Scientist: The target is a bacterial toxin of the BrnT family, possibly just one domain of it. The site combines strands and loops near its N-terminus with a helix bearing acidic and aromatic side chains.

The target sequence is: MINWAQVTGFDWDEGNSRKNAEKHGANQSEAEEIFFNEPLLVLVDSKHSQTEARFHALGSTDDERLLHITFTLRQNGTLIRVISARDMHRKERAVYEQAKKDA

The starting design, an 82-residue minibinder, is: NKKKELLKKYKKELDEAGKDAKKVEAVIAKIFSAALAFRFGANGVELPSSPFVVGRPPTEFVKELKKLYKKAKKKLKKIKAQ

Modelled complex:
């Protein structure tokens, strides 16, 4: 469970900012926009009980680009560290579009 | 009301930050935290047959916070481009 009340922003540096832009064409602004737009779906990835929990988000940019984001929390749960930001795959879009109908 | 007063406060803080990147960053953090708190306060909405948690629809307040967030991010980018 994410304690959203303590989340204040994102942890960006050259490593994750440049990597996502070059690999998937998704920039920092697009990744951040999905947290303001509807719908936003979040899933905890708990299958491996790793030292650092991972989360998945499905969301829309302002220009209606559909993104899948893998992220973790840094700085004692206060910063979102984006690990990957990419376009949704077919199955992810199907889940997302169903959520839009239910909203 | 308190939501309008909070928006006024953040707008004033952003103006008063001038070209101080750390002060602009602090305002950005307050805006983002407020937006997430309104969307996911009380743990969002659980879907009955899905592992996903859905954030609450944005309110008018959250939409105004988004506008201010984008303005503040643009200001910070200009400061860091100097």
């Amino acid at each position: 469970m994410i304690n959203w009340a303590q989340v204040t922003g994102f942890d960006w540096d050259e490593g994750n900012s440049r990597k996502n832009a070059e690999k998937h064409g998704a920039n920092q602004s697009e990744a951040e926009e999905i947290f303001f737009n509807e719908p936003l779906l979040v899933l905890v990835d708990s299958k491996h009980s790793q030292t650092e929990a991972r989360f998945h988000a499905l969301g829309s940019t302002d220009d209606e680009r559909l993104l899948h984001i893998t992220f973790t929390l840094r700085q004692n749960g206060t910063l979102i560290r984006v690990i990957s930001a990419r376009d949704m795959h077919r199955k992810e879009r199907a889940v997302y579009e169903q959520a839009k109908k239910d909203a | 009301n308190k939501k309008k007063e909070l928006l006024k406060k953040y707008k004033k803080e952003l103006d008063e930050a001038g070209k101080d990147a750390k002060k602009v960053e602090a305002v950005i953090a307050k805006i983002f935290s407020a937006a997430l708190a309104f969307r996911f306060g009380a743990n969002g909405v659980e879907l009955p047959s899905s592992p996903f948690v859905v954030g609450r629809p944005p309110t008018e307040f959250v939409k105004e916070l988004k506008k201010l967030y984008k303005k503040a991010k643009k200001k910070l980018k200009k400061i860091k481009a100097q």

What kind of evidence do we have?

Colleague: All structures and binding outcomes here are computed predictions, not measurements. Each step makes one mutation in the binder and is compared with the baseline, the best design so far.

Scientist: What does P51E do, in the binder's long loop?

Colleague: Predicted affinity holds steady, so proline stays. It rests against target L43, whereas glutamate only grazes V42 and L43. Binder K70 gains contact with target E33, which may offset the loss.

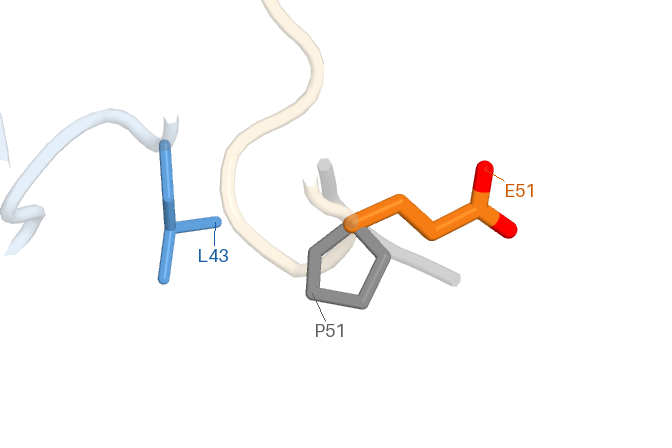
P51E beside target L43, with the old side chain gray, the new one orange and target residues blue. These views use one predicted model apiece and draw its polar contacts as dashes; a bond that most other predictions lack is treated as absent in the text.

Scientist: And A35F, in helix 2?

Colleague: It is predicted to be harmless, but no improvement, and is left out. Both side chains touch target F36. The binder gains contacts with target A5 and L41 but loses others, including a salt bridge to D62, so the larger ring seems to bring an even trade.

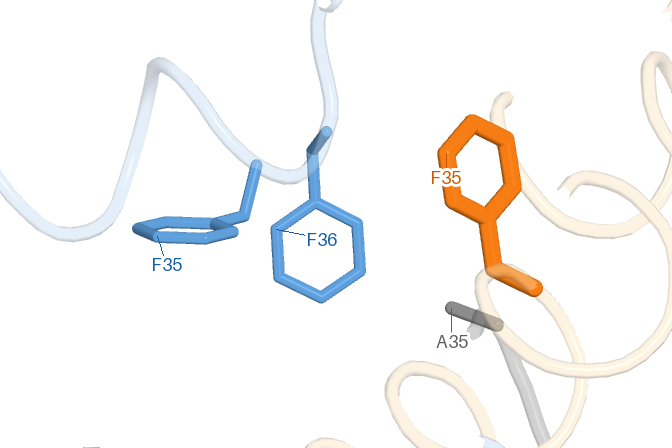
Binder mutation A35F with target F35 and F36.

Scientist: What about N43Q in the loop?

Colleague: Predicted binding is about the same, and the baseline stands. Asparagine only brushes target M1, and the longer glutamine finds no lasting partner, so little appears to be at stake.

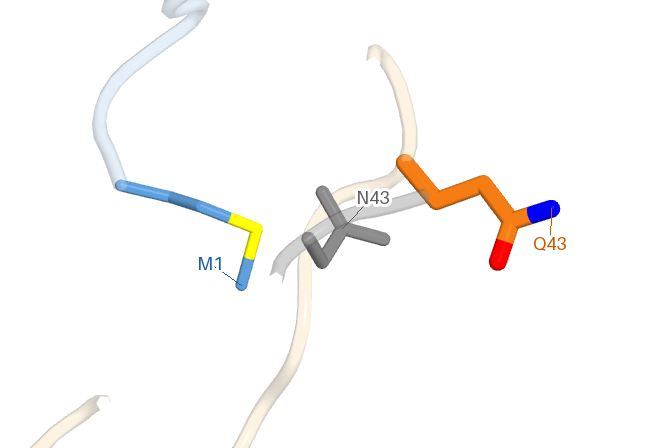
N43Q shown with target M1.

Scientist: Back in helix 2, how does A35Y fare?

Colleague: Predicted affinity stays level, so alanine remains. Tyrosine keeps the contact with target F36 and adds a hydrogen bond to its backbone. Among other shifts, though, binder R39 loses its own bond to that backbone. A new hydrogen bond need not be a net gain.

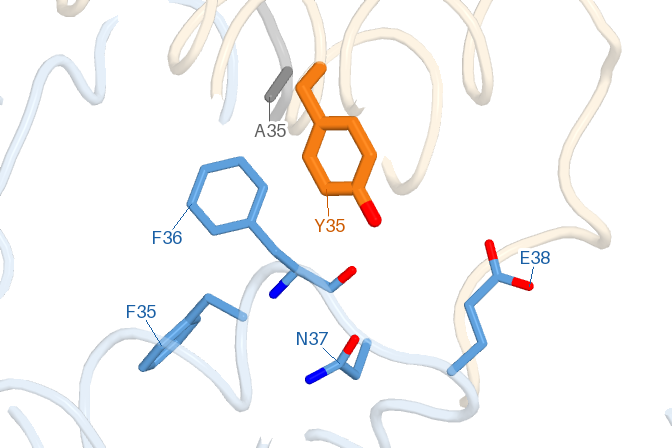
Binder mutation A35Y with target F35, F36, N37 and E38.

Scientist: What happens with K73Y, in helix 3?

Colleague: Predicted affinity falls, and lysine is retained. Its positive charge forms a salt bridge with target E32, while tyrosine makes no stable target contact. The cost could come from losing that pairing or from placing a bulky ring there.

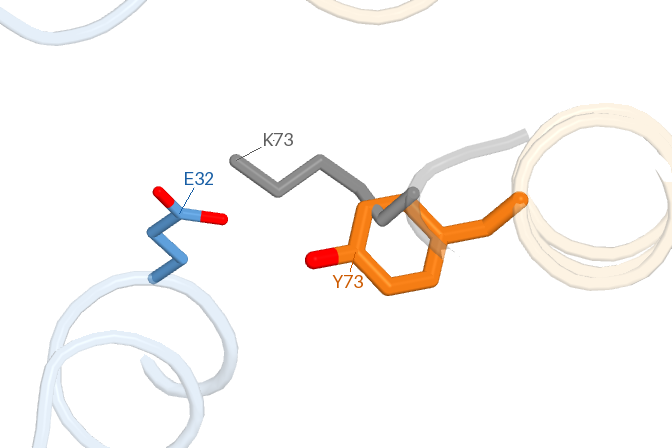
K73Y shown with target E32.

Scientist: And F52V, in the loop?

Colleague: This is predicted to strengthen binding, and it becomes the baseline. Phenylalanine lies against target L41, V42, L43, L58 and V95. Valine gives up that packing and forms a backbone-to-backbone hydrogen bond with V42. Binder L47, P51 and V53 gain contacts, although helix 2 loses some. Valine favors extended backbones, which may help the loop lie along the target's strand.

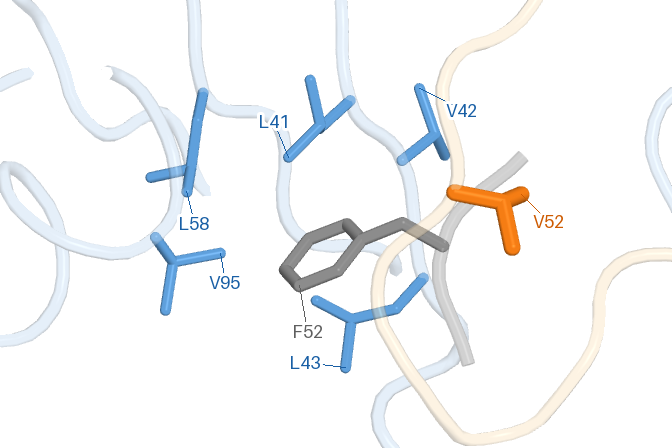
F52V with target L41, V42, L43, L58 and V95.

Scientist: What does A42P do, earlier in that loop?

Colleague: The prediction is neutral, and the mutation is not kept. Alanine and proline both just skim target N3 and A5, so restricting the backbone here seems to matter little.

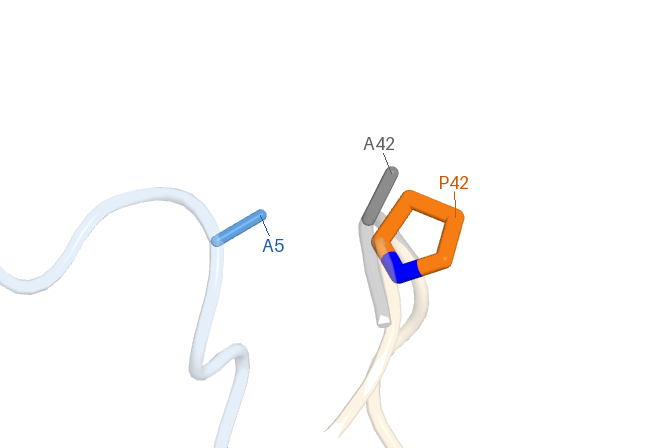
A42P shown with target A5.

Scientist: How about S49D, also in the loop?

Colleague: Expected affinity hardly moves, so serine stays. Its faint contact with target L43 disappears, and aspartate has no steady target partner for its charge.

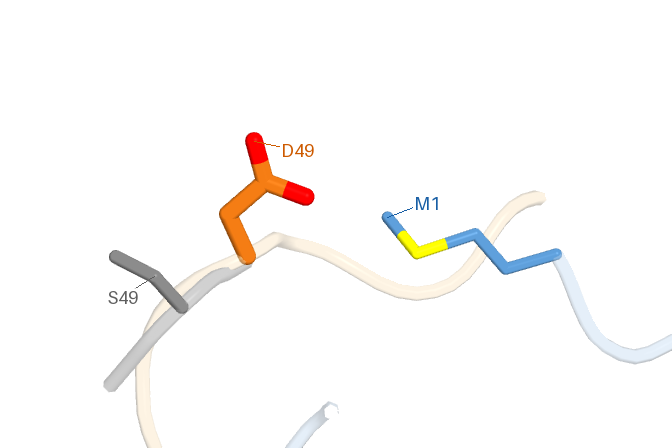
S49D shown with target M1.

Scientist: What comes of V62Y, in helix 3?

Colleague: It is predicted to be harmful and is dropped. Valine hardly reaches target F36, while tyrosine hydrogen-bonds to its backbone. Some packing is gained elsewhere, but binder K66 loses its salt bridge to target D62, and contacts with target I80 and P39 go too. Accommodating the ring may disturb neighboring interactions.

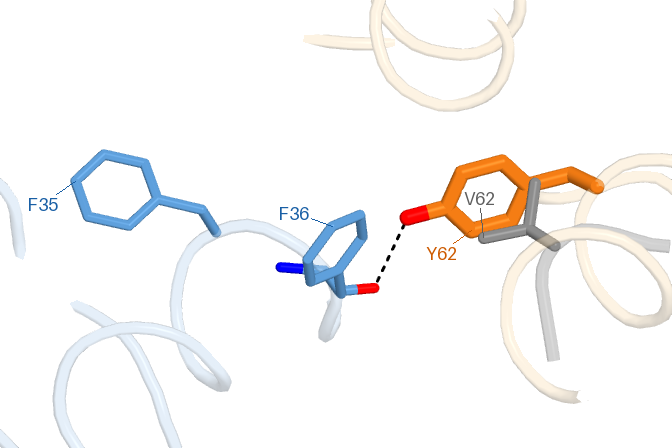
V62Y with target F35 and F36.

Scientist: And the loop mutation V45S?

Colleague: Predicted affinity rises, and serine is carried forward. Valine's backbone hydrogen bond with target I2 gives way to light contact with M1 and I2. Further along, binder P48 gains a backbone hydrogen bond with target V44, while binder L47 and V53 each lose a contact. The smaller residue may let the loop pair better with the strand, though its own contacts don't explain the gain.

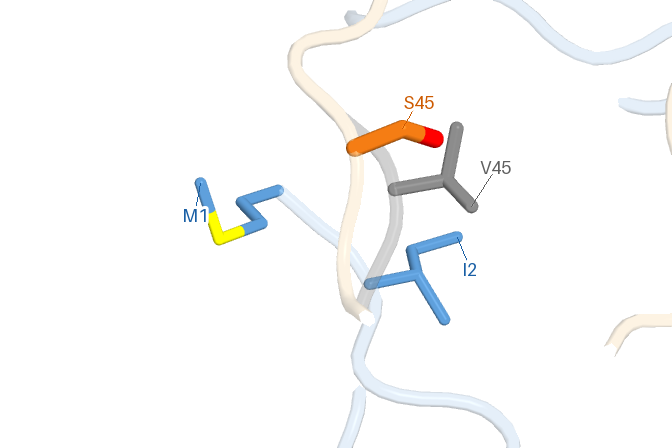
V45S with target M1 and I2.

Scientist: What about P58V, toward the loop's far end?

Colleague: It is predicted to be helpful and joins the baseline. Proline touches target E38. Valine touches both N37 and E38 and hydrogen-bonds to E38 through its backbone. Proline lacks a backbone NH, so supplying one plausibly helps, even though binder R39 loses some contacts.

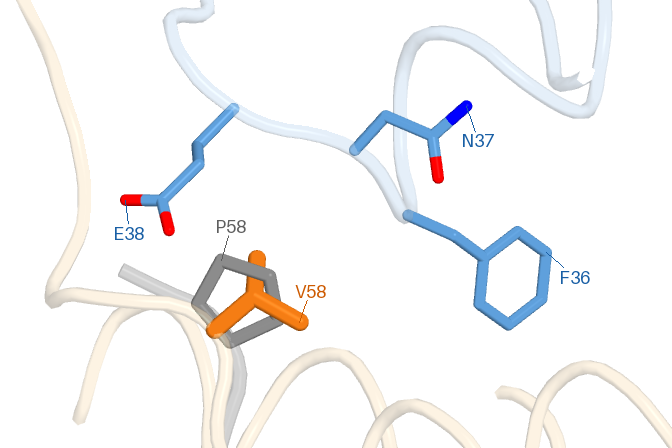
P58V with target F36, N37 and E38.

Scientist: How does A42F turn out in the loop?

Colleague: Modelled affinity is essentially unchanged, and alanine stays. Like alanine and proline, phenylalanine only grazes target N3 and A5. Its extra hydrophobic surface apparently finds nothing to settle against.

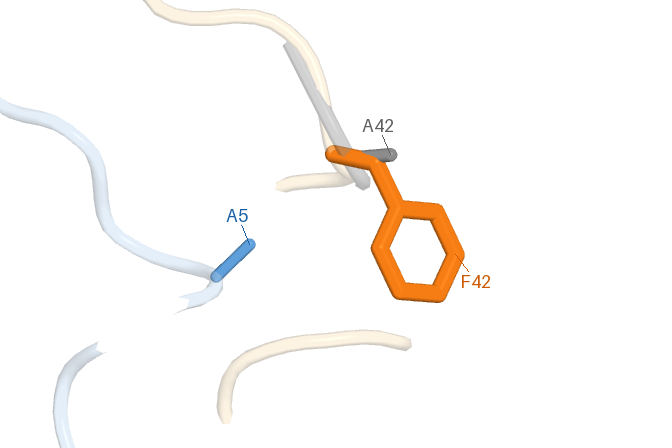
A42F shown with target A5.

Scientist: What is the effect of R39E, in helix 2?

Colleague: Predicted affinity falls sharply, so arginine remains. It lies against target F36 and hydrogen-bonds to the backbone of F35 and N37. Glutamate's side chain cannot donate such bonds and brings negative charge toward an acidic region. That is a likely cause, but the mutant cannot be placed reliably on the target, so its contacts are unknown.

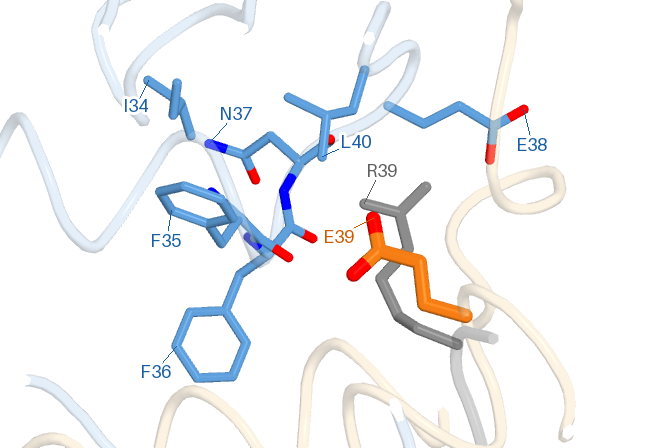
R39E with target I34, F35, F36, N37, E38 and L40.

Scientist: Returning to helix 3, what does K73Q do?

Colleague: It is predicted to be harmless, without displacing the baseline. The salt bridge to target E32 dwindles to a slight touch. Losing the charge therefore seems insufficient to explain the tyrosine result, and a flexible polar side chain may simply fit better than a ring.

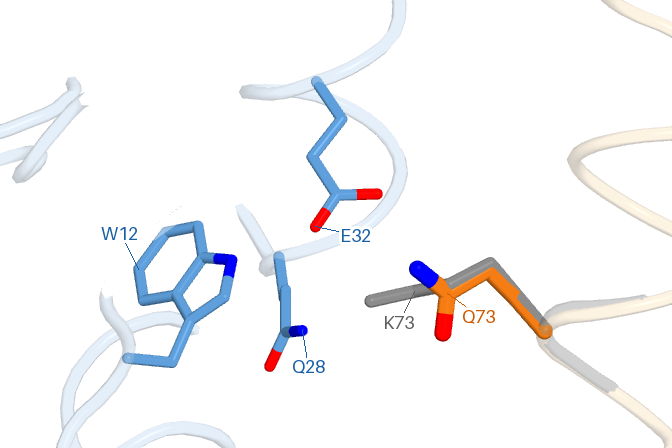
K73Q with target W12, Q28 and E32.

Scientist: And V58M in the loop?

Colleague: That is predicted to weaken binding, so valine stays. Methionine preserves the packing against target N37 and E38 and the hydrogen bond to E38, and binder R39 even regains a bond to the backbone of target F36. The contacts don't account for this decline.

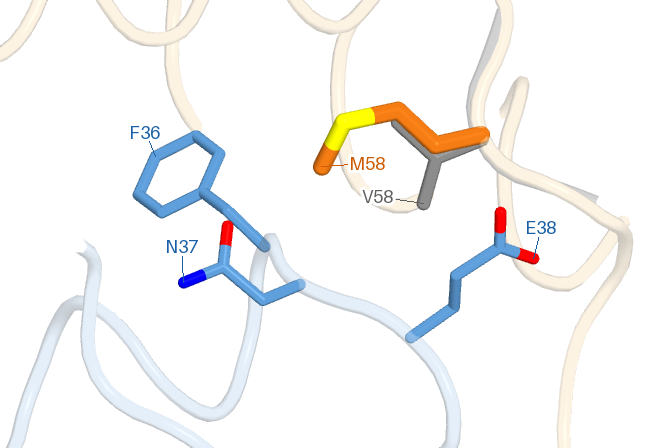
V58M with target F36, N37 and E38.

Scientist: How does F32W fare, in helix 2?

Colleague: Predicted affinity falls steeply, and phenylalanine is kept. It nestles among target T8, G9, F10, F36 and I80. Tryptophan adds V7 and F35 but loses I80, suggesting that the larger ring cannot seat itself the same way.

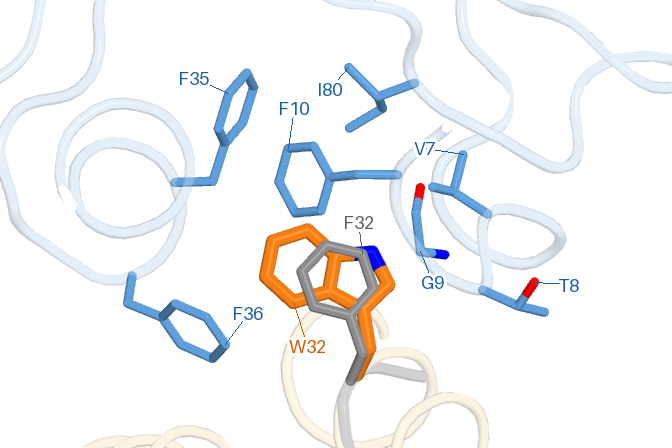
F32W with target V7, T8, G9, F10, F35, F36 and I80.

Scientist: What about K66F, in helix 3?

Colleague: The mutation is predicted to be harmful and is set aside. Lysine touches target F36, hydrogen-bonds to N37 and forms a salt bridge with D62. Phenylalanine keeps only the F36 contact, and binder F32 and V58 each lose an interaction. This spot seems to use both lysine's hydrocarbon stem and its charged tip.

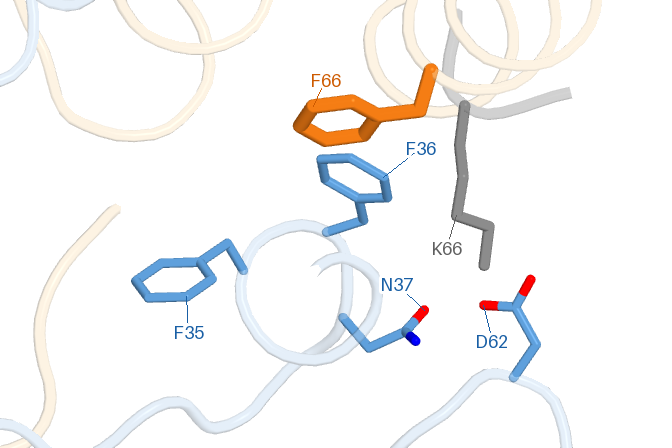
K66F with target F35, F36, N37 and D62.

Scientist: Which design is best overall?

Colleague: The one carrying F52V, V45S and P58V, whose predicted binding is far stronger than the starting design's, with a confidently modelled interface.

Its sequence is: NKKKELLKKYKKELDEAGKDAKKVEAVIAKIFSAALAFRFGANGSELPSSPVVVGRPVTEFVKELKKLYKKAKKKLKKIKAQ

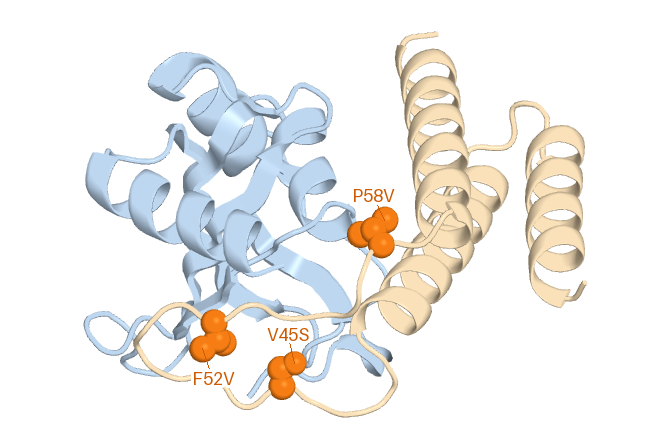
The whole final complex, with the target pale blue, the binder pale orange and side chains that differ from the start as orange spheres.

Scientist: So what does this target want from a binder?

Colleague: The predictions favor two helices gathered around target F36. On the binder, that means phenylalanine at 32 to reach target I80, arginine at 39 to bond with the target's backbone, and lysine at 66 to meet target N37 and D62. Binder Y69, K70 and K73 engage the acidic patch of target E32, E33 and D62, although glutamine also serves at 73.

They also favor a loop that pairs its backbone with the target's. In the final model, binder P48, V52 and V54 bond to target V44, V42 and L40, respectively, and binder S45 bonds to target I2 and W4. Of the residues tried, the preferences are valine at 52 and 58 and serine at 45.

The predictions argue against glutamate at binder position 39 and tryptophan at 32 above all, then the aromatic replacements tried at 62, 66 and 73, and methionine at 58. Extra bulk at 35 or 42 is tolerated but brings no predicted gain.